Side-chain chemistry of a minibinder against a Cellulomonas YCII-related protein

This site on the YCII-related domain-containing protein from Cellulomonas posed a mixed chemical problem: a binder had to cover hydrophobic side chains on a helix and a strand while accommodating the glutamates and arginines around them. All structures here were modeled, so every effect on binding should be read as a prediction and none as a measurement.

Target sequence: MEHVMFVIDHDEAQAEPTGELLAQHVAWLESVEGVRVFGARLRLPSDATVVRRRGDEVLVTAGPFAETTEWIGGFDVLEVPTSDDAIVIAARHPGAADGCVEVRAAWPFEA

Starting binder, 92 residues: GKTEEEKRELRELMERIVKLFVRRVENDIKRFLRKLGENIEKLIEAGLGNPEAREKFIRNFERDYMQLVVALKFQVQEFLLLMGMVQRQLAQ

Co-folded model of the target and the binder:
């Protein structure tokens, strides 16, 4: 069953972890081999582009869609048997220790 | 600056990142080859002269190949990101 983890950042410095935190990230990646299908670290909200279409007009603006104190810093797709499995994996992520990780089950195609 | 111990730990982390990358690439390639083998067997069972079976084989190959390309791009991008972070810390 597919789940998406959103690693939620609150400090721009989290985009480039250093020292022990970087080693913890690598250890987490090692620990989820076989169940982590895909993922990415995302650029900062200041690098975002928002696209809207209103009738025949396409509106493109710089920045995030909303000003927030927290943002998605990255995501991972997990293939695990249950949501509890995904929660255990998320709890081990370094981002959970001083921030949060949001876990969302994927919508099944036939439901 | 960073101590000699800290530099040693960062270099060891680079080695772990390289090993992780190689293992993931090997796994992606093995998975593709397994699917290719399975699709070849299905084609043989249906008969090489069967046009519907040949078209399905090609379609499955194209799908599986595109999945491999996407997986490998992901592996390379993540490898370069992690290695860049470590190398920048070593340069400090």

The starting binder, the first lead, used two helices. Its Leu13, Arg16, Ile17 and Leu20 lay along the target helix, while its second helix ran from Phe74, against target Phe38, to Gln89, beside a target loop. Each mutant was made from the current lead and compared with it. Residues below belong to the binder unless marked as the target's.

1. Arg16 to Tyr, Arg23 to Glu and Gln89 to Ser reduced predicted binding. Salt bridges to target Glu30 and Glu33 disappeared, and Glu23 brought a like charge near target Glu30. Ser89 also lost the hydrogen bonds to the target backbone. A new hydrogen bond from Tyr16 to target Glu30 apparently could not compensate.

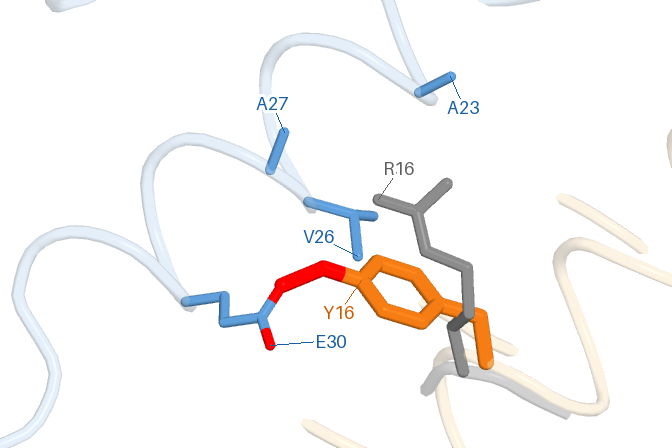
Binder Arg16 (old side chain, gray) to Tyr (new, orange), with target Ala23, Val26, Ala27 and Glu30 (blue). In every panel, a dashed line is a polar contact in that particular model; a bond that most other predictions lack is treated as absent in the text.

2. With Arg16 to Val and Arg23 to His, the mutant was predicted to bind more weakly. The new residues still touched target Glu30 and Glu33, respectively, but formed no salt bridges, suggesting that contact alone did not replace positive charge.

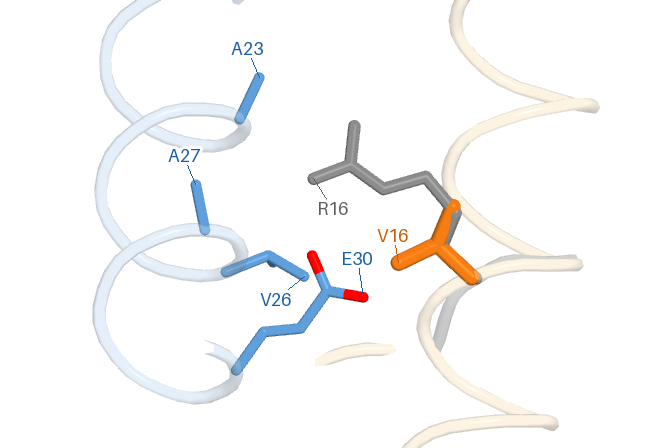
Binder Arg16 to Val, with target Ala23, Val26, Ala27 and Glu30.

3. Arg24 to Ser and Asn60 to His improved predicted binding. Ser24 removed a positive charge near target Arg36, and His60 gained a hydrogen bond to target Glu110. Arg31 also settled against target Val37 and Glu79. Relieved repulsion, new contacts or both may have helped. This mutant became the current lead.

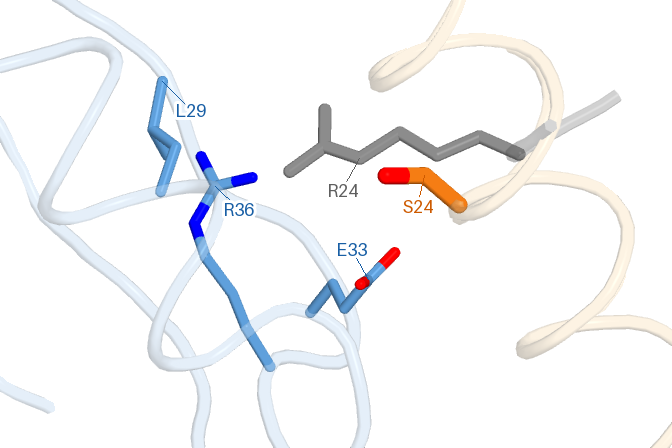
Binder Arg24 to Ser, with target Leu29, Glu33 and Arg36.

4. Arg63 to Ser, Ala71 to Glu and Arg88 to Thr left predicted binding about the same. Position 63 lost contact with target Phe109, position 71 shifted from target Phe38 to Val37, and position 88 gave up its salt bridge to target Glu16. Those interactions seemed dispensable or replaceable, and the lead was kept.

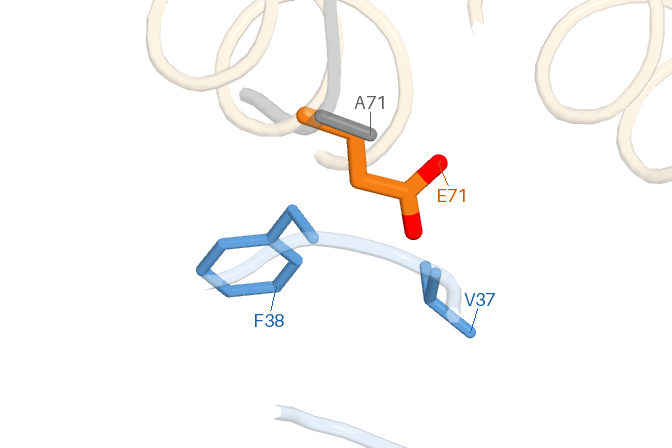
Binder Ala71 to Glu, with target Val37 and Phe38.

5. After Arg23 to Pro, Phe74 to Met and Met85 to Gly, predicted binding was greatly reduced. Pro23 had no salt bridge to target Glu33, Met74 missed target Ala40, and Gly85 gave up nearly all the packing against target Glu16, Pro17 and Leu22. Proline and glycine may also have destabilized the binder's helices.

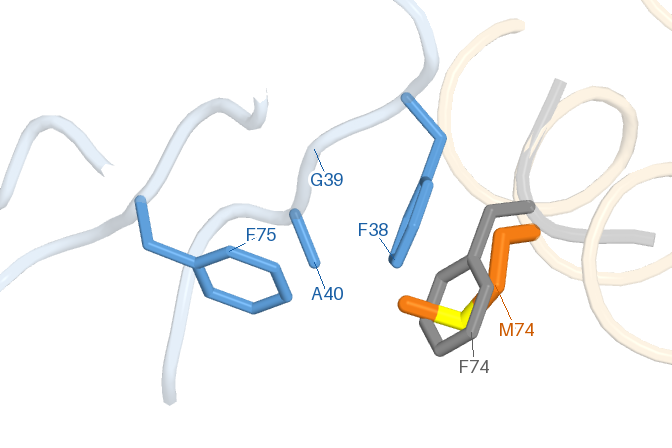
Binder Phe74 to Met, with target Phe38, Gly39, Ala40 and Phe75.

6. The mutant carrying Leu20 to Gln, Phe74 to Val and Arg88 to Lys was predicted to bind far more weakly. Gln20 placed a polar side chain against target Leu29 and lost target Glu30, while Val74 fell short of target Ala40. Lys88 preserved its salt bridge, so poorer hydrophobic packing was the likelier cause.

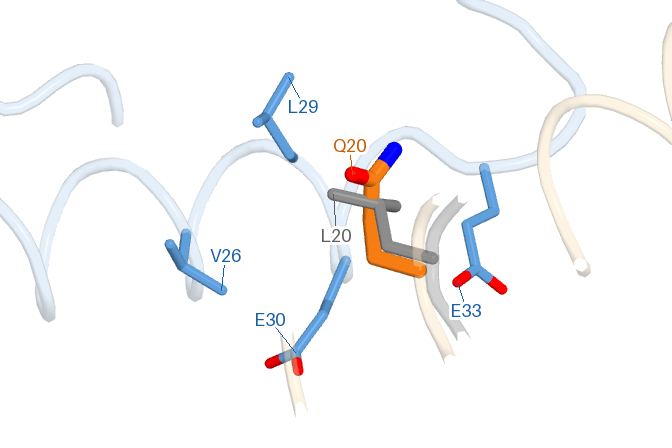
Binder Leu20 to Gln, with target Val26, Leu29, Glu30 and Glu33.

7. Leu13 to Lys and Glu78 to Asn sharply reduced predicted binding. The complex could not be modeled reliably, leaving the new contacts unknown. Leu13 had covered target Leu22, Ala23 and Val26, a patch probably ill suited to a charge, and neutral asparagine could not reproduce the salt bridge from Glu78 to target Arg36.

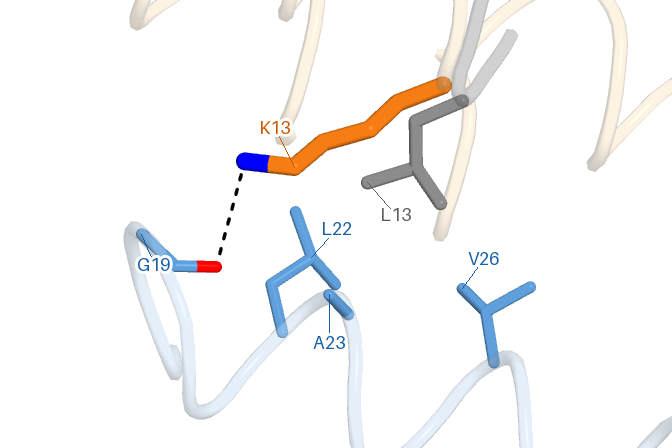
Binder Leu13 to Lys, with target Gly19, Leu22, Ala23 and Val26.

8. Asp28 to Trp and Phe74 to Tyr gave weaker predicted binding. Trp28 rested against target Val37, but Arg31 lost its contacts with target Val37 and Glu79, perhaps through crowding. Tyr74 kept target Phe38 but no longer reached target Ala40.

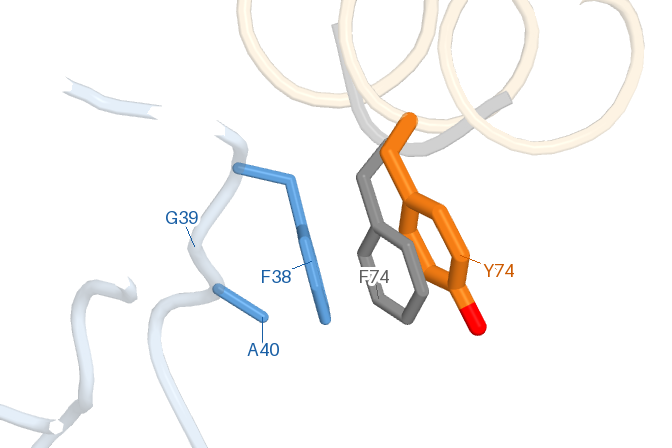
Binder Phe74 to Tyr, with target Phe38, Gly39 and Ala40.

9. Ile17 to Leu, Asn27 to Leu and Phe74 to Leu together reduced predicted binding. Leu17 still met target Val26, but Leu27 could not hydrogen-bond to the backbone of target Glu33, and Leu74 lost target Ala40. An aliphatic side chain may have been a poor substitute for the ring.

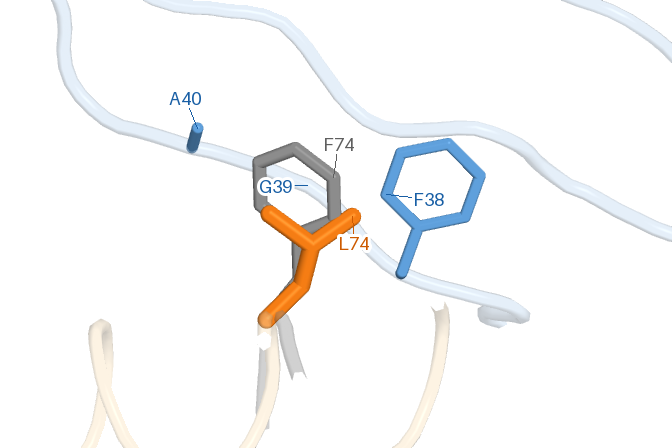
Binder Phe74 to Leu, with target Phe38, Gly39 and Ala40.

10. With Glu78 to Asp and Leu82 to Met, the binder was predicted to bind more weakly. Asp78 kept the salt bridge to target Arg36 but lost target Leu29, which Met82 now contacted. Glutamate's extra methylene may therefore have mattered, although the two substitutions were not separated.

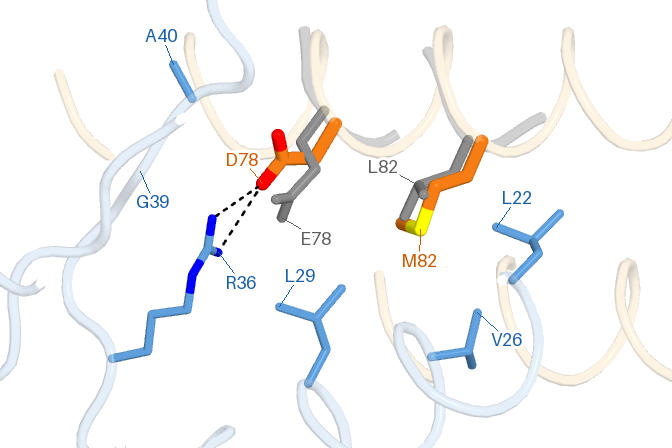
Binder Glu78 to Asp and Leu82 to Met, with target Leu22, Val26, Leu29 and Arg36.

11. Arg31 to Leu, Phe74 to Tyr and Met85 to Phe greatly reduced predicted binding. Leu31 lost all steady contact, including a salt bridge to target Glu79, and hydrogen bonds from Asn27 and Gln75 to the target backbone disappeared. Both new rings kept the old contacts, and Phe85 added target Arg41, so the contacts did not fully explain so large a drop.

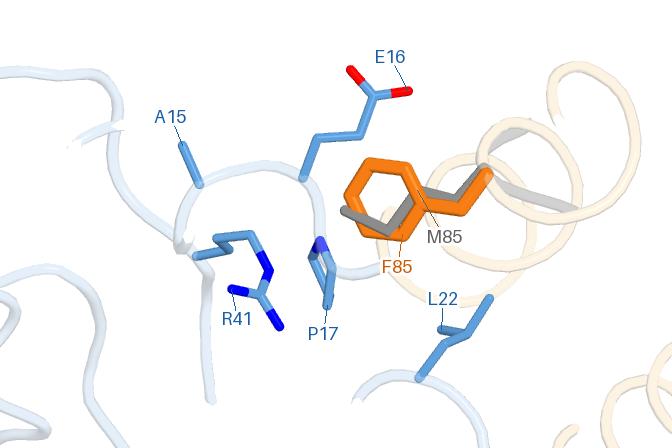
Binder Met85 to Phe, with target Glu16, Pro17, Leu22 and Arg41.

12. Combining Asp28 to Trp, Lys56 to Tyr and Arg88 to Val reduced predicted binding. Neither Tyr56 nor Val88 engaged the target. Trp28 hydrogen-bonded to the backbone of target Val37, but Arg31 lost its packing and Asn27 its hydrogen bond, again suggesting that tryptophan disturbed its neighbors.

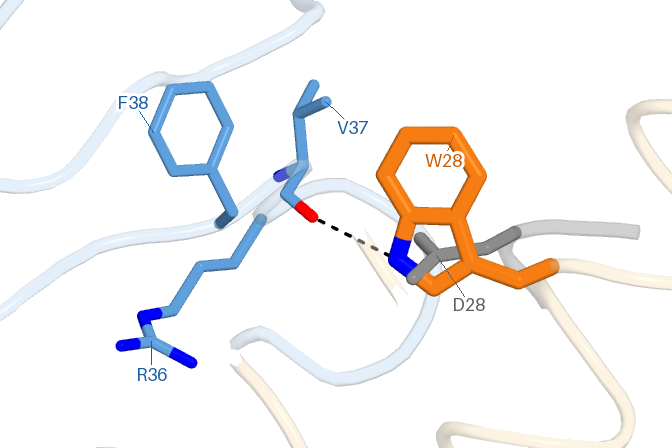
Binder Asp28 to Trp, with target Arg36, Val37 and Phe38.

13. Leu13 to Tyr, Arg16 to Lys and Arg88 to Lys produced a mutant predicted to bind more weakly. Tyr13 retained only target Ala23, and Ile17 slipped off target Val26. Lys88 kept its salt bridge, whereas Lys16 merely grazed target Glu30. The damage probably lay along the target helix.

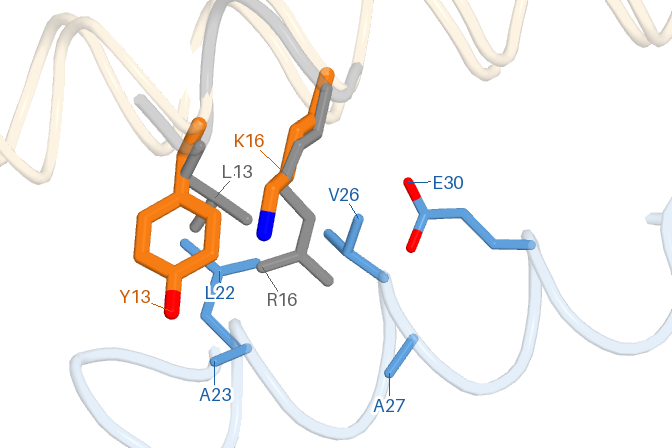
Binder Leu13 to Tyr and Arg16 to Lys, with target Leu22, Ala23, Val26 and Glu30.

14. For Arg16 to Glu with Val86 to Ser, predicted binding was reduced. Position 86 only brushed target Leu22 before and after. The likelier cause was Glu16, which lost the packing against target Val26 and turned attraction to target Glu30 into repulsion.

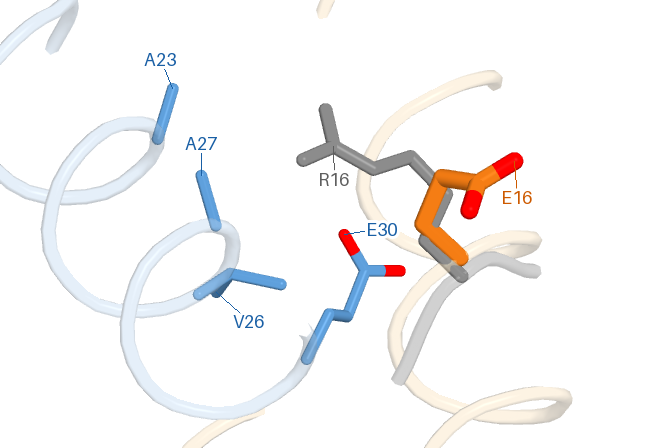
Binder Arg16 to Glu, with target Ala23, Val26, Ala27 and Glu30.

15. Ile17 to Tyr, Asn27 to Ile and Arg31 to Ile weakened predicted binding. Tyr17 stayed on target Val26, but the isoleucines gave up hydrogen bonds to the backbone of target Glu33 and Gly34 and the salt bridge to target Glu79. Extra packing by Phe74, Gln75 and Leu82 apparently did not offset the changes.

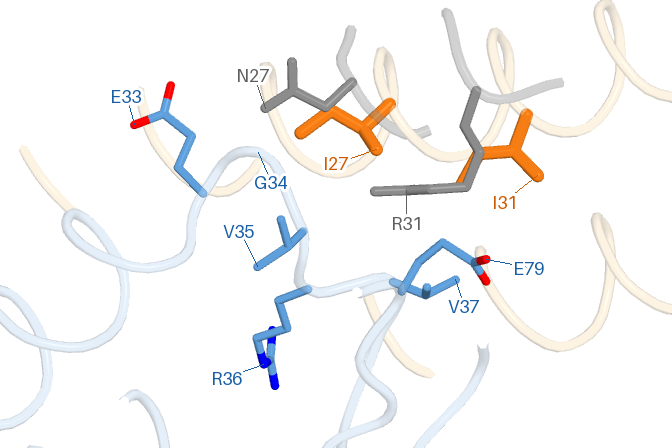
Binder Arg31 to Ile and Asn27 to Ile, with target Glu33, Gly34, Val37 and Glu79.

16. With Arg31 to Met and Ala71 to Arg, predicted binding was essentially unchanged, and the lead stayed. Met31 lost the arginine's contacts, while Arg71 packed against target Val37 and hydrogen-bonded to its backbone. Either that gain balanced the loss, or Arg31 contributed less than its contacts suggested.

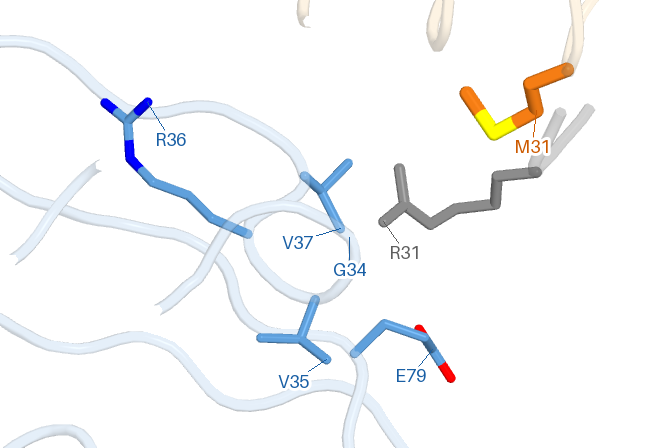
Binder Arg31 to Met, with target Gly34, Val37 and Glu79.

17. Arg16 to Lys, Leu20 to Met and Leu82 to Phe gave a mutant predicted to bind much more weakly. Lys16 again failed to form the salt bridge to target Glu30. Yet Met20 kept its partners, and Phe82 spread over target Leu22, Val26, Leu29 and Arg41. The size of the loss was not evident from these contacts, though the bulky ring may have strained the fit.

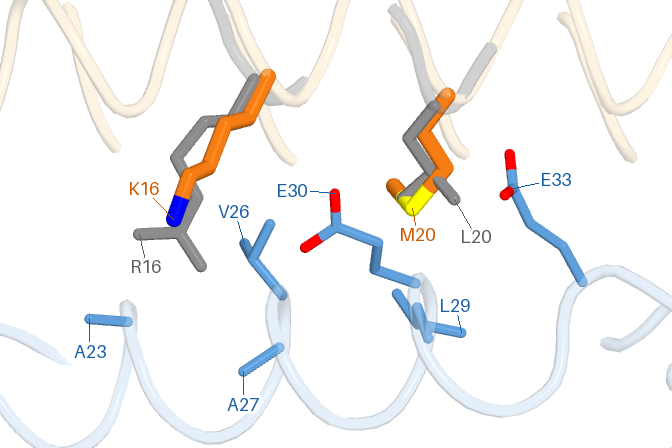
Binder Leu20 to Met and Arg16 to Lys, with target Val26, Leu29, Glu30 and Glu33.

18. With Val18 to Lys, Asp28 to Ser and Gln75 to His, the mutant was predicted to bind more tightly and became the current lead. His75 packed against target Phe38, replacing a hydrogen bond to the backbone of target Val37. Lys18 had no steady target contact and Ser28 only skimmed target Val37, so ring packing was a plausible but unisolated cause.

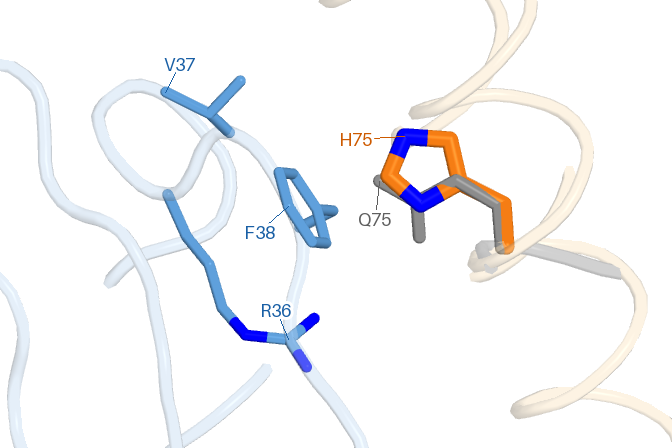
Binder Gln75 to His, with target Arg36, Val37 and Phe38.

Mutant 18 was the best design overall and was predicted to bind far more tightly than the start, with a confidently modeled interface. It carried Val18 to Lys, Arg24 to Ser, Asp28 to Ser, Asn60 to His and Gln75 to His.

Final binder: GKTEEEKRELRELMERIKKLFVRSVENSIKRFLRKLGENIEKLIEAGLGNPEAREKFIRHFERDYMQLVVALKFHVQEFLLLMGMVQRQLAQ

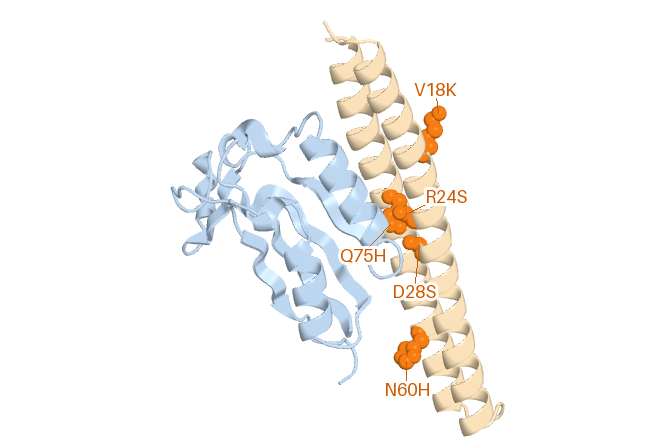
The final complex, with the target in pale blue, the binder in pale orange and side chains that differ from the start as orange spheres.

Because substitutions always came in groups, the preferences at single positions remained inferences. The predictions favored a closely fitted hydrophobic center: Leu13, Ile17 and Leu20 along target Leu22, Val26 and Leu29, flexible Met85 against target Pro17 and Leu22, and the rings of Phe74 and His75 against target Phe38. Around it they favored complementary charges with enough reach, namely Arg16 for target Glu30, Arg23 for target Glu33 and Glu78 for target Arg36. Small, neutral serines suited positions 24 and 28, and His60 offered a hydrogen bond to target Glu110. Arg31, Arg63 and Arg88 appeared more replaceable.

The predictions disfavored like charges near target Glu30 or Arg36, polar or charged residues in the hydrophobic center, proline or glycine within the contact helices, and added bulk at positions 13, 28, 82 and 85. Every mutant that replaced Arg16 or Phe74, even conservatively, was predicted to bind more weakly.